Review of antibody Fv variants against a Pseudomonas PilZ domain-containing protein

Target, the PilZ domain-containing protein: MSEHRKSFRIKITHDSFGECLGETRNLSPTGVYVQHPRLASLPKGAVVYGQVQDLPTGAPRVRMEVVTVDAEGIGLRYL

Starting Fv: VH: QVQLVQSGAEVKKPGASVKVSCKAFGYTSTHSYIHWVRQAPGQGLEWVGWILIKNGNTNYAQKFQGRVTMTRDTSISTAYMELSRLRSDDTAVYYCARDNSFTASLEIWGQGTMVTVSS VL: DIQMTQSPSSVSASVGDRVTIACRASESVKFSLNWYQQRPGKAPQLLIYQADNLQSGVPSRFSGSGSGTDFTLTINSLQPEDFATYYCQQNKKLPFTFGGGTKLEIK

Modelled complex:
Amino acid sequence: MSEHRKSFRIKITHDSFGECLGETRNLSPTGVYVQHPRLASLPKGAVVYGQVQDLPTGAPRVRMEVVTVDAEGIGLRYL
Amino acid sequence: QVQLVQSGAEVKKPGASVKVSCKAFGYTSTHSYIHWVRQAPGQGLEWVGWILIKNGNTNYAQKFQGRVTMTRDTSISTAYMELSRLRSDDTAVYYCARDNSFTASLEIWGQGTMVTVSS
Amino acid sequence: DIQMTQSPSSVSASVGDRVTIACRASESVKFSLNWYQQRPGKAPQLLIYQADNLQSGVPSRFSGSGSGTDFTLTINSLQPEDFATYYCQQNKKLPFTFGGGTKLEIK
């Protein structure tokens, strides 16, 4: 916690692949981009659950929708 | 212990198709991705694509798009790769591999299937 | 596509030597870099994942380092079974791509 955090590890859950541990980018009040190569298999509109890891207070499990898919991961909006 | 066993070597003529199988033995999960990687004689490794076993969703490298089809039959724990309109530069050993769910690194490899395309 | 460049293409070394192999990506792959060993006539085997993590069962004489675009595989105290071809692979961005390989030969 000593520096400005730019990314977090986030557990992404979907019934097709189970779970994976991705990395956040562009975390904002309306959404987040999550990088993990397996996530590129998800279609736009898919619903996932995400839970940011390694926070001292813990984090909620958040329901999200895939709004973009590219070769590195997915863009998500909060539901 | 998980083991991937591939079908035997194939000799094909240009223009034909080949279908290689990859059967999983031991503990397996339908959440697995099976990747296909090929290696031409004396050359390096080339990623062809992957299939997510549970739902059959695929991603192919662009150079194979339109010629490769990956499928699976979960009832017999087997993945398939079919390559059509074969040409001589498709001669290679074709490997299947299962990745790690956290890192997507290729942990478990089949023994490889030699596909020879000659006139 | 992300191009992966390995150097050298081959290296000749003796048992007991320390060998380093370089891998450069055409754009940042952060830590998404894996190393594979391929012995003649065999399938590749995973050695290192996420730049510097040893796969289970891999001897501690192997190590990986680097991030972004520049990565190194180091083999300390080379053993007879280490004579093989080594490949780096990025798995940050589809399509996944491999380096051209480095063949390690006995001197």

The site spanned the target's Asp15–Ser16 loop, the strand from Phe17 to Glu23, and Gln35 and His36, which led into a helix bearing Pro37, Arg38 and Ser41. Arg9, Lys11 and Glu72 also lay on this face. Binder residues carry the prefix VH or VL, and unprefixed residues belong to the target. Numbering is sequential along each chain and follows no antibody scheme. Nothing was assayed, so all structures and effects on binding are model predictions. Each mutant was made from, and compared with, the best design so far, called the baseline.

Mutant 1. VH Lys54Asn replaced a CDR-H2 lysine that hydrogen-bonded to the Asp15 backbone and rested against Ser16. Predicted binding of the target improved after this mutation. The asparagine kept the Ser16 contact without the hydrogen bond, so the contacts alone did not explain the gain. A shorter, neutral side chain may have cost less to immobilise and desolvate. This mutant became the baseline.

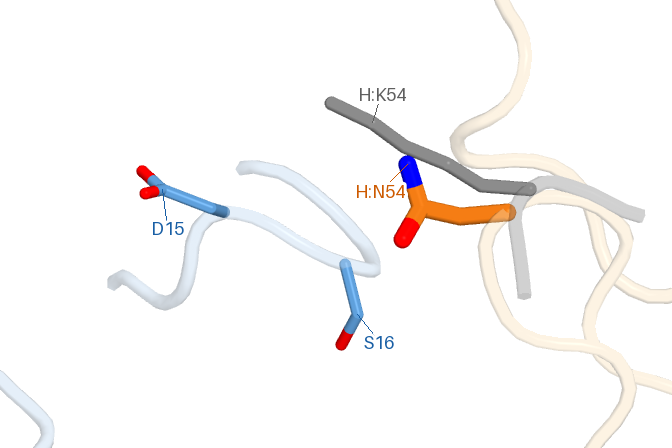
VH Lys54Asn beside Asp15 and Ser16, with the old side chain in gray, the new one in orange and target residues in blue. The close-ups each come from a single predicted structure, whose polar contacts are dashed; the text follows the consensus of the predictions, so the two can differ.

Mutant 2. VH Tyr33Gln and VH Ser101Gln were made together. The CDR-H1 tyrosine had packed against Arg38 and Ser41, hydrogen-bonding to Ser41 and the Arg38 backbone. The CDR-H3 serine had only brushed Glu19 through Leu21, His36 and Arg38. With both glutamines introduced, computed affinity fell sharply. No reliable pose emerged. Crowding at VH position 101 was a possible cause, but neither mutation was tested alone.

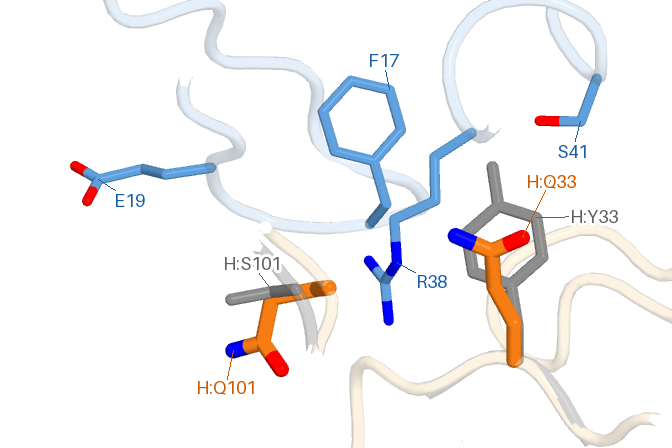
VH Tyr33Gln and VH Ser101Gln laid onto the earlier pose, near Phe17, Glu19, Arg38 and Ser41.

Mutant 3. VH Leu52His changed a CDR-H2 leucine lying against Ser16 and Phe17, while VL Lys93Val changed a CDR-L3 lysine lying against Ala71 and Glu72. According to the model, this variant probably bound much less strongly. Its placement was uncertain. Adding polarity beside Phe17 or removing positive charge beside Glu72 could each have been costly.

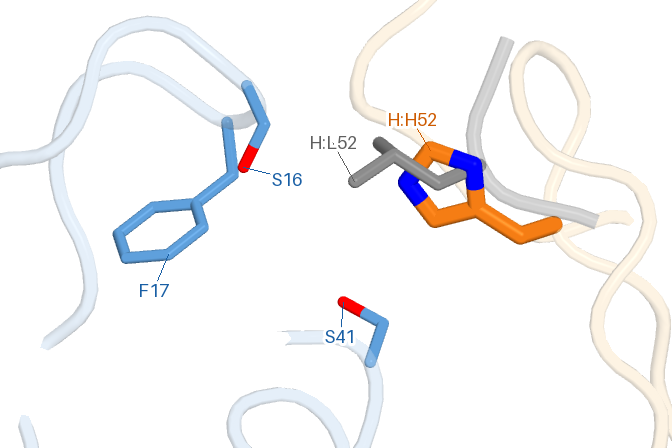
VH Leu52His with Ser16, Phe17 and Ser41.

Mutant 4. VH Ser32Thr and VH Ala104Lys altered two marginal contacts, a CDR-H1 serine near Arg38 and a CDR-H3 alanine near His36 and Pro37. Predicted affinity was severely compromised. The model offered no dependable complex, although a long cationic side chain might fit poorly so close to Arg38.

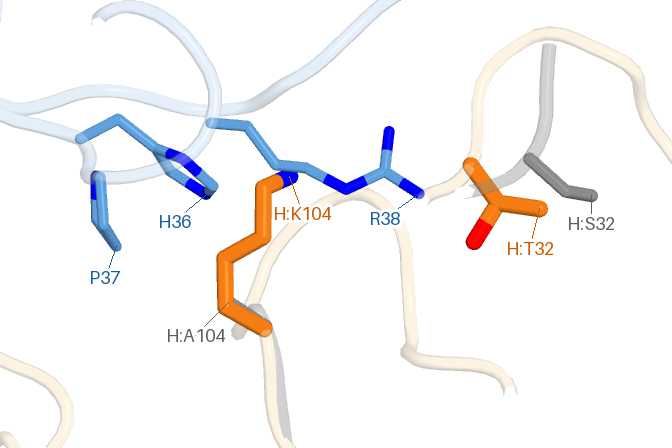
VH Ser32Thr and VH Ala104Lys superimposed on the earlier pose, with His36, Pro37 and Arg38.

Mutant 5. VL Ser32Phe replaced a CDR-L1 serine with no consistent target contact, and VL Lys92Leu replaced a CDR-L3 lysine salt-bridged to Glu72. Modelled binding improved greatly after these mutations. The phenylalanine settled against Leu21, Gly22 and His36, and the leucine against Gln35. The pose shifted: VH Ser101 gained a hydrogen bond to the Phe17 backbone, and VH Phe102 reached Lys11 and paired its backbone with that of Glu19. VH His31 lost its bonds to Asp15 and Gly18 and its packing on Gly18. New nonpolar packing plausibly outweighed the lost polar contacts, though the credit belonged to the pair. Both mutations were carried forward.

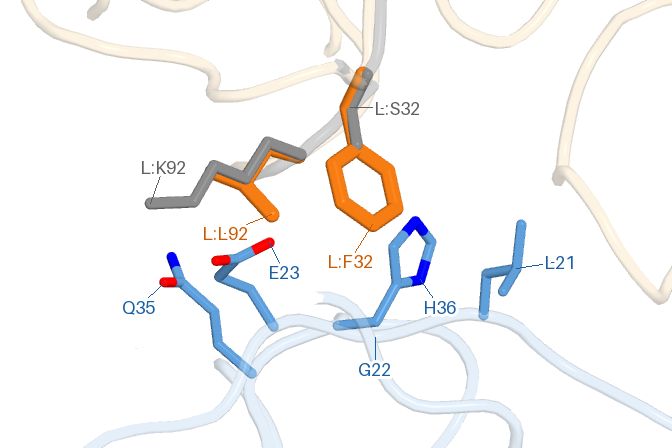
VL Ser32Phe and VL Lys92Leu near Leu21, Gly22, Glu23, Gln35 and His36, with the old binder laid onto the new pose.

Mutant 6. VL Lys30Arg and VL Leu94Gln changed a CDR-L1 lysine touching Glu23 and a CDR-L3 leucine that now touched Pro37. With these introduced, expected affinity fell steeply. The new contacts could not be assigned. Glutamine may have been a poor partner for the nonpolar proline ring, or the bulkier arginine may not have fitted.

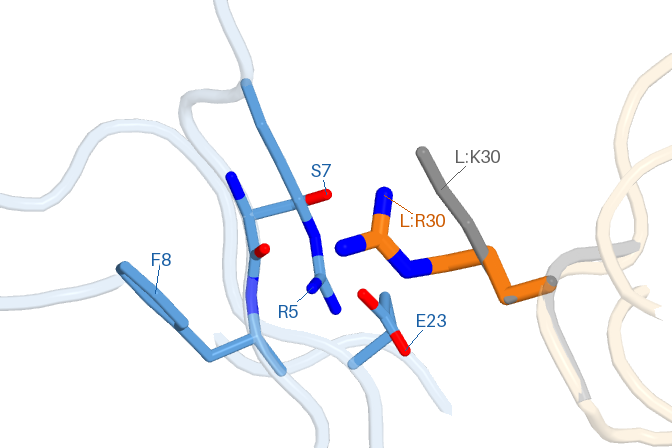
VL Lys30Arg overlaid on the earlier pose, with Arg5, Ser7, Phe8 and Glu23.

Mutant 7. VH Leu52Phe and VL Leu94Tyr put aromatic rings in place of two leucines, the first now barely reaching Ser41 and the second packed against Pro37. The variant was predicted to bind far less strongly. It had no well-defined pose, and either ring might have been too large for its position.

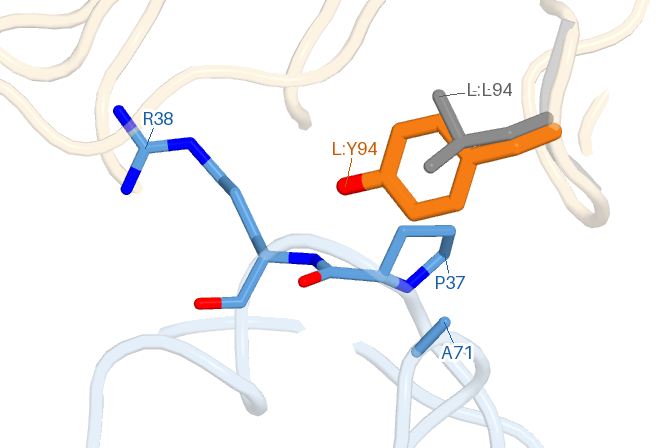
VL Leu94Tyr laid onto the earlier pose, beside Pro37, Arg38 and Ala71.

Mutant 8. VH Phe102Lys was paired with VL Leu92Tyr. The CDR-H3 phenylalanine had covered Lys11, Glu19, Cys20 and Leu21, with backbone-to-backbone hydrogen bonds to Glu19 and Leu21. The leucine had contacted Gln35. Computed affinity was heavily compromised. The lysine formed a salt bridge with Glu19 but lost the backbone pairing and the wider packing, while the tyrosine added hydrogen bonds to Gln35. Elsewhere, some contacts formed around the helix, but VH Ser101 lost its bond to Phe17, VL Phe32 left Leu21 and VL Gln50 lost its bond to Arg9. The new polar contacts apparently could not replace a close fit along the strand.

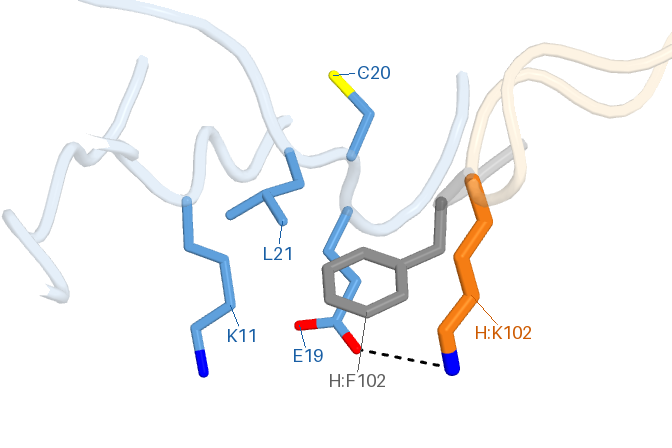
VH Phe102Lys with Lys11, Glu19, Cys20 and Leu21.

Mutant 9. VH Leu52Phe, at the glancing Ser41 contact, was combined with VL Phe96Tyr, which added a hydroxyl to a CDR-L3 ring resting on Pro37. Predicted binding deteriorated markedly. No trustworthy structure resulted. The mutation shared with mutant 7 was a suspect, but both mutants also altered a Pro37 contact.

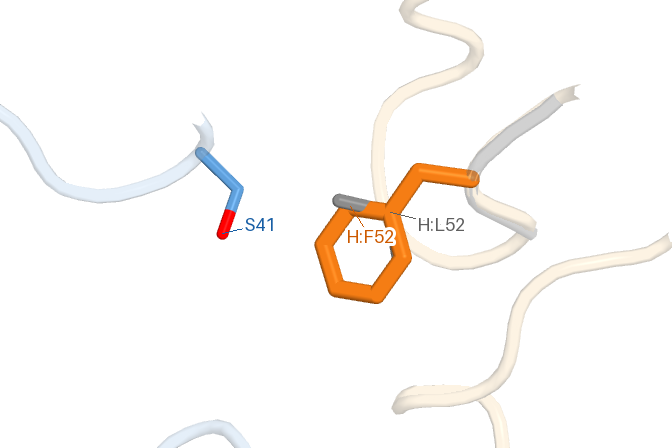
VH Leu52Phe superimposed on the earlier pose, near Ser41.

Mutant 10. VH Tyr33Asn and VH Asp99Tyr changed two partners of Arg38: the tyrosine packed against it, and the CDR-H3 aspartate formed a salt bridge with it. With both introduced, modelled affinity fell a long way. The binder could not be placed with confidence. Losing the arginine's countercharge was a likely contributor.

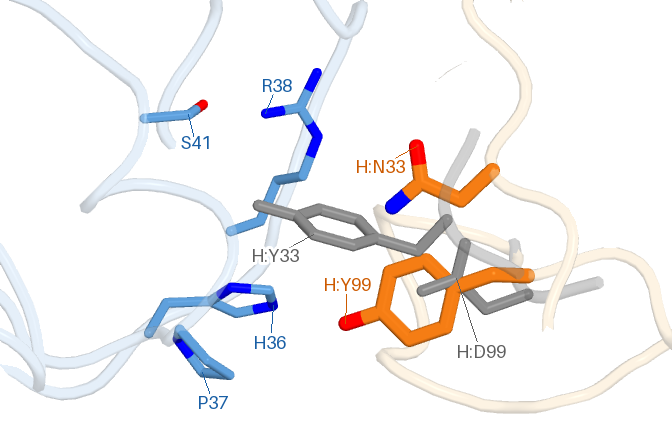
VH Tyr33Asn and VH Asp99Tyr with His36, Pro37, Arg38 and Ser41.

Mutant 11. VH Tyr33Arg and VH Phe102Tyr altered the ring against Arg38 and the ring spanning Lys11 and Glu19 through Leu21. By prediction, this variant probably bound much more weakly. In a shifted pose, VH Tyr102 kept the old contacts and added a backbone hydrogen bond to His36, whereas VH Arg33 brought positive charge against Arg38. VH Trp50 lost Pro37 and Arg38, VL Phe32 traded Leu21 for Pro37, and VL Phe31 gained Glu23. Repulsion between the arginines seemed the likelier cause, though it was not isolated.

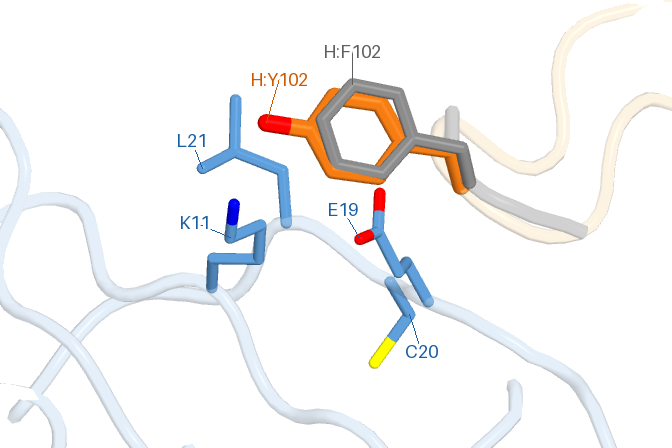
VH Phe102Tyr with Lys11, Glu19, Cys20 and Leu21.

Mutant 12. VH Tyr33Ala and VL Lys30Ser shortened the side chains packed against Arg38 and Glu23, respectively. Predicted affinity was improved. The alanine only grazed Arg38, while the serine stayed against Glu23 and hydrogen-bonded to it. VH Ser101 gained packing and a backbone hydrogen bond with Arg38, and VH His31 regained the Asp15 backbone while leaving Ser16. Removing the ring may have let CDR-H3 close in on Arg38, although the Glu23 bond could equally have mattered. This mutant became the baseline.

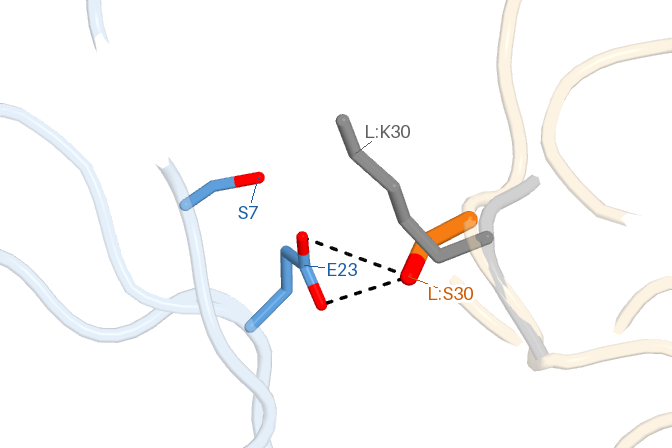
VL Lys30Ser beside Ser7 and Glu23.

Mutant 13. VL Phe32Pro and VL Phe96Arg replaced the ring on Leu21, Gly22 and His36 and the ring on Pro37. Computed binding deteriorated greatly after these mutations. The model settled on no convincing pose. Lost aromatic packing was a reasonable explanation, perhaps compounded by proline distorting CDR-L1 or by a charge entering a nonpolar contact.

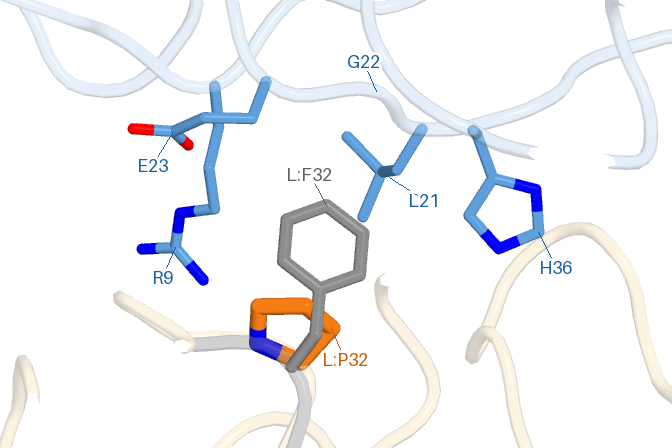
VL Phe32Pro overlaid on the earlier pose, with Arg9, Leu21, Gly22, Glu23 and His36.

Mutant 14. VH Ser101Ile accompanied VL Leu92Gln. The serine had hydrogen-bonded to the Phe17 and Glu19 backbones and engaged Arg38, and the leucine had leaned on Gln35. With this pair introduced, expected affinity fell sharply. The geometry remained unresolved. Isoleucine lacks a hydroxyl and, like the glutamine in mutant 2, may have been too large here.

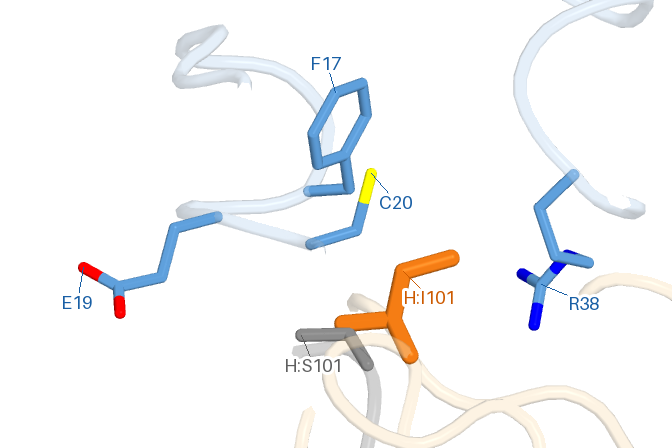
VH Ser101Ile with Phe17, Glu19, Cys20 and Arg38.

Mutant 15. VH His31Asn was made with VH Ala104Gly. The CDR-H1 histidine had hydrogen-bonded to the Asp15 and Phe17 backbones, packed against Phe17 and Gly18, and bonded to Arg38 through its own backbone. The alanine had lightly touched His36 and Arg38. The variant was predicted to bind about as strongly as the baseline. Asparagine kept only the Phe17 bond and packing, and glycine skimmed Arg38, suggesting that the lost contacts contributed little. The baseline was retained.

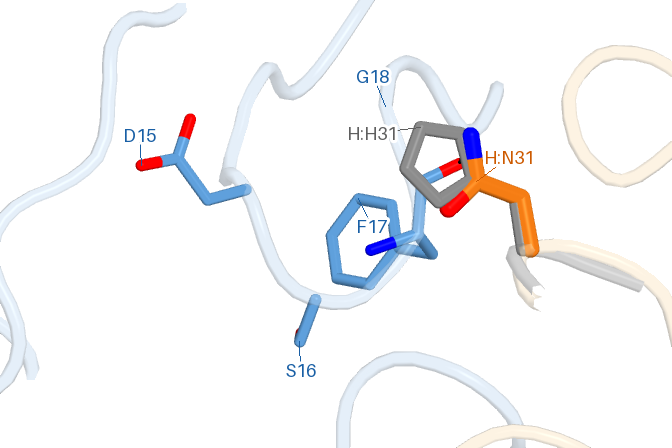
VH His31Asn with Asp15, Ser16, Phe17 and Gly18.

The best design overall was mutant 12, carrying VH Tyr33Ala, VH Lys54Asn, VL Lys30Ser, VL Ser32Phe and VL Lys92Leu. It was predicted to bind far better than the start, and its interface was modelled with confidence.

Final Fv: VH: QVQLVQSGAEVKKPGASVKVSCKAFGYTSTHSAIHWVRQAPGQGLEWVGWILINNGNTNYAQKFQGRVTMTRDTSISTAYMELSRLRSDDTAVYYCARDNSFTASLEIWGQGTMVTVSS VL: DIQMTQSPSSVSASVGDRVTIACRASESVSFFLNWYQQRPGKAPQLLIYQADNLQSGVPSRFSGSGSGTDFTLTINSLQPEDFATYYCQQNLKLPFTFGGGTKLEIK

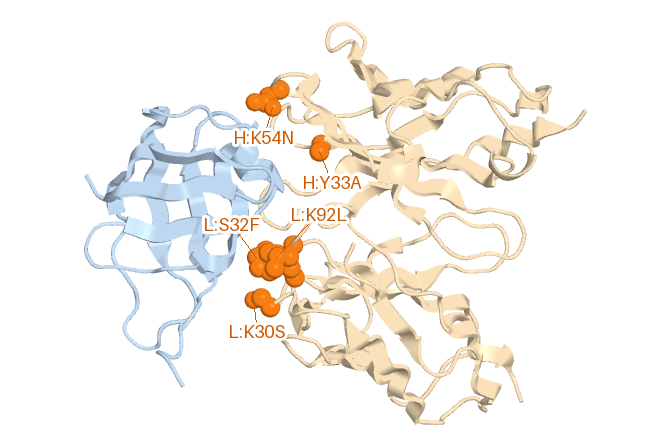
The whole final complex, with the target in pale blue, the binder in pale orange and side chains that differ from the start as orange spheres.

The predictions favored a binder that fitted closely along the Phe17–Glu23 strand. VH Phe102 supplied an aromatic ring and backbone pairing, VH Ser101 a small hydrogen-bonding side chain, and VL Phe32 a ring over Leu21, Gly22 and His36. Around the helix, they favored acidic VH Asp99 opposite Arg38 and nonpolar cover for Pro37 from VH Trp50, VL Leu94 and VL Phe96. Nearby, VL Leu92 met Gln35 and VL Lys93 paired with Glu72. Short, neutral polar residues suited VH position 54 and VL position 30, alanine sufficed at VH position 33, and VH position 31 accepted histidine or asparagine.

The predictions disfavored mutants that put positive charge at VH positions 33, 102 or 104, larger side chains at VH position 101, rings at VH position 52, or more polar groups against Pro37. Because every mutation except VH Lys54Asn was made in a pair, most of these single-position preferences remained inferences.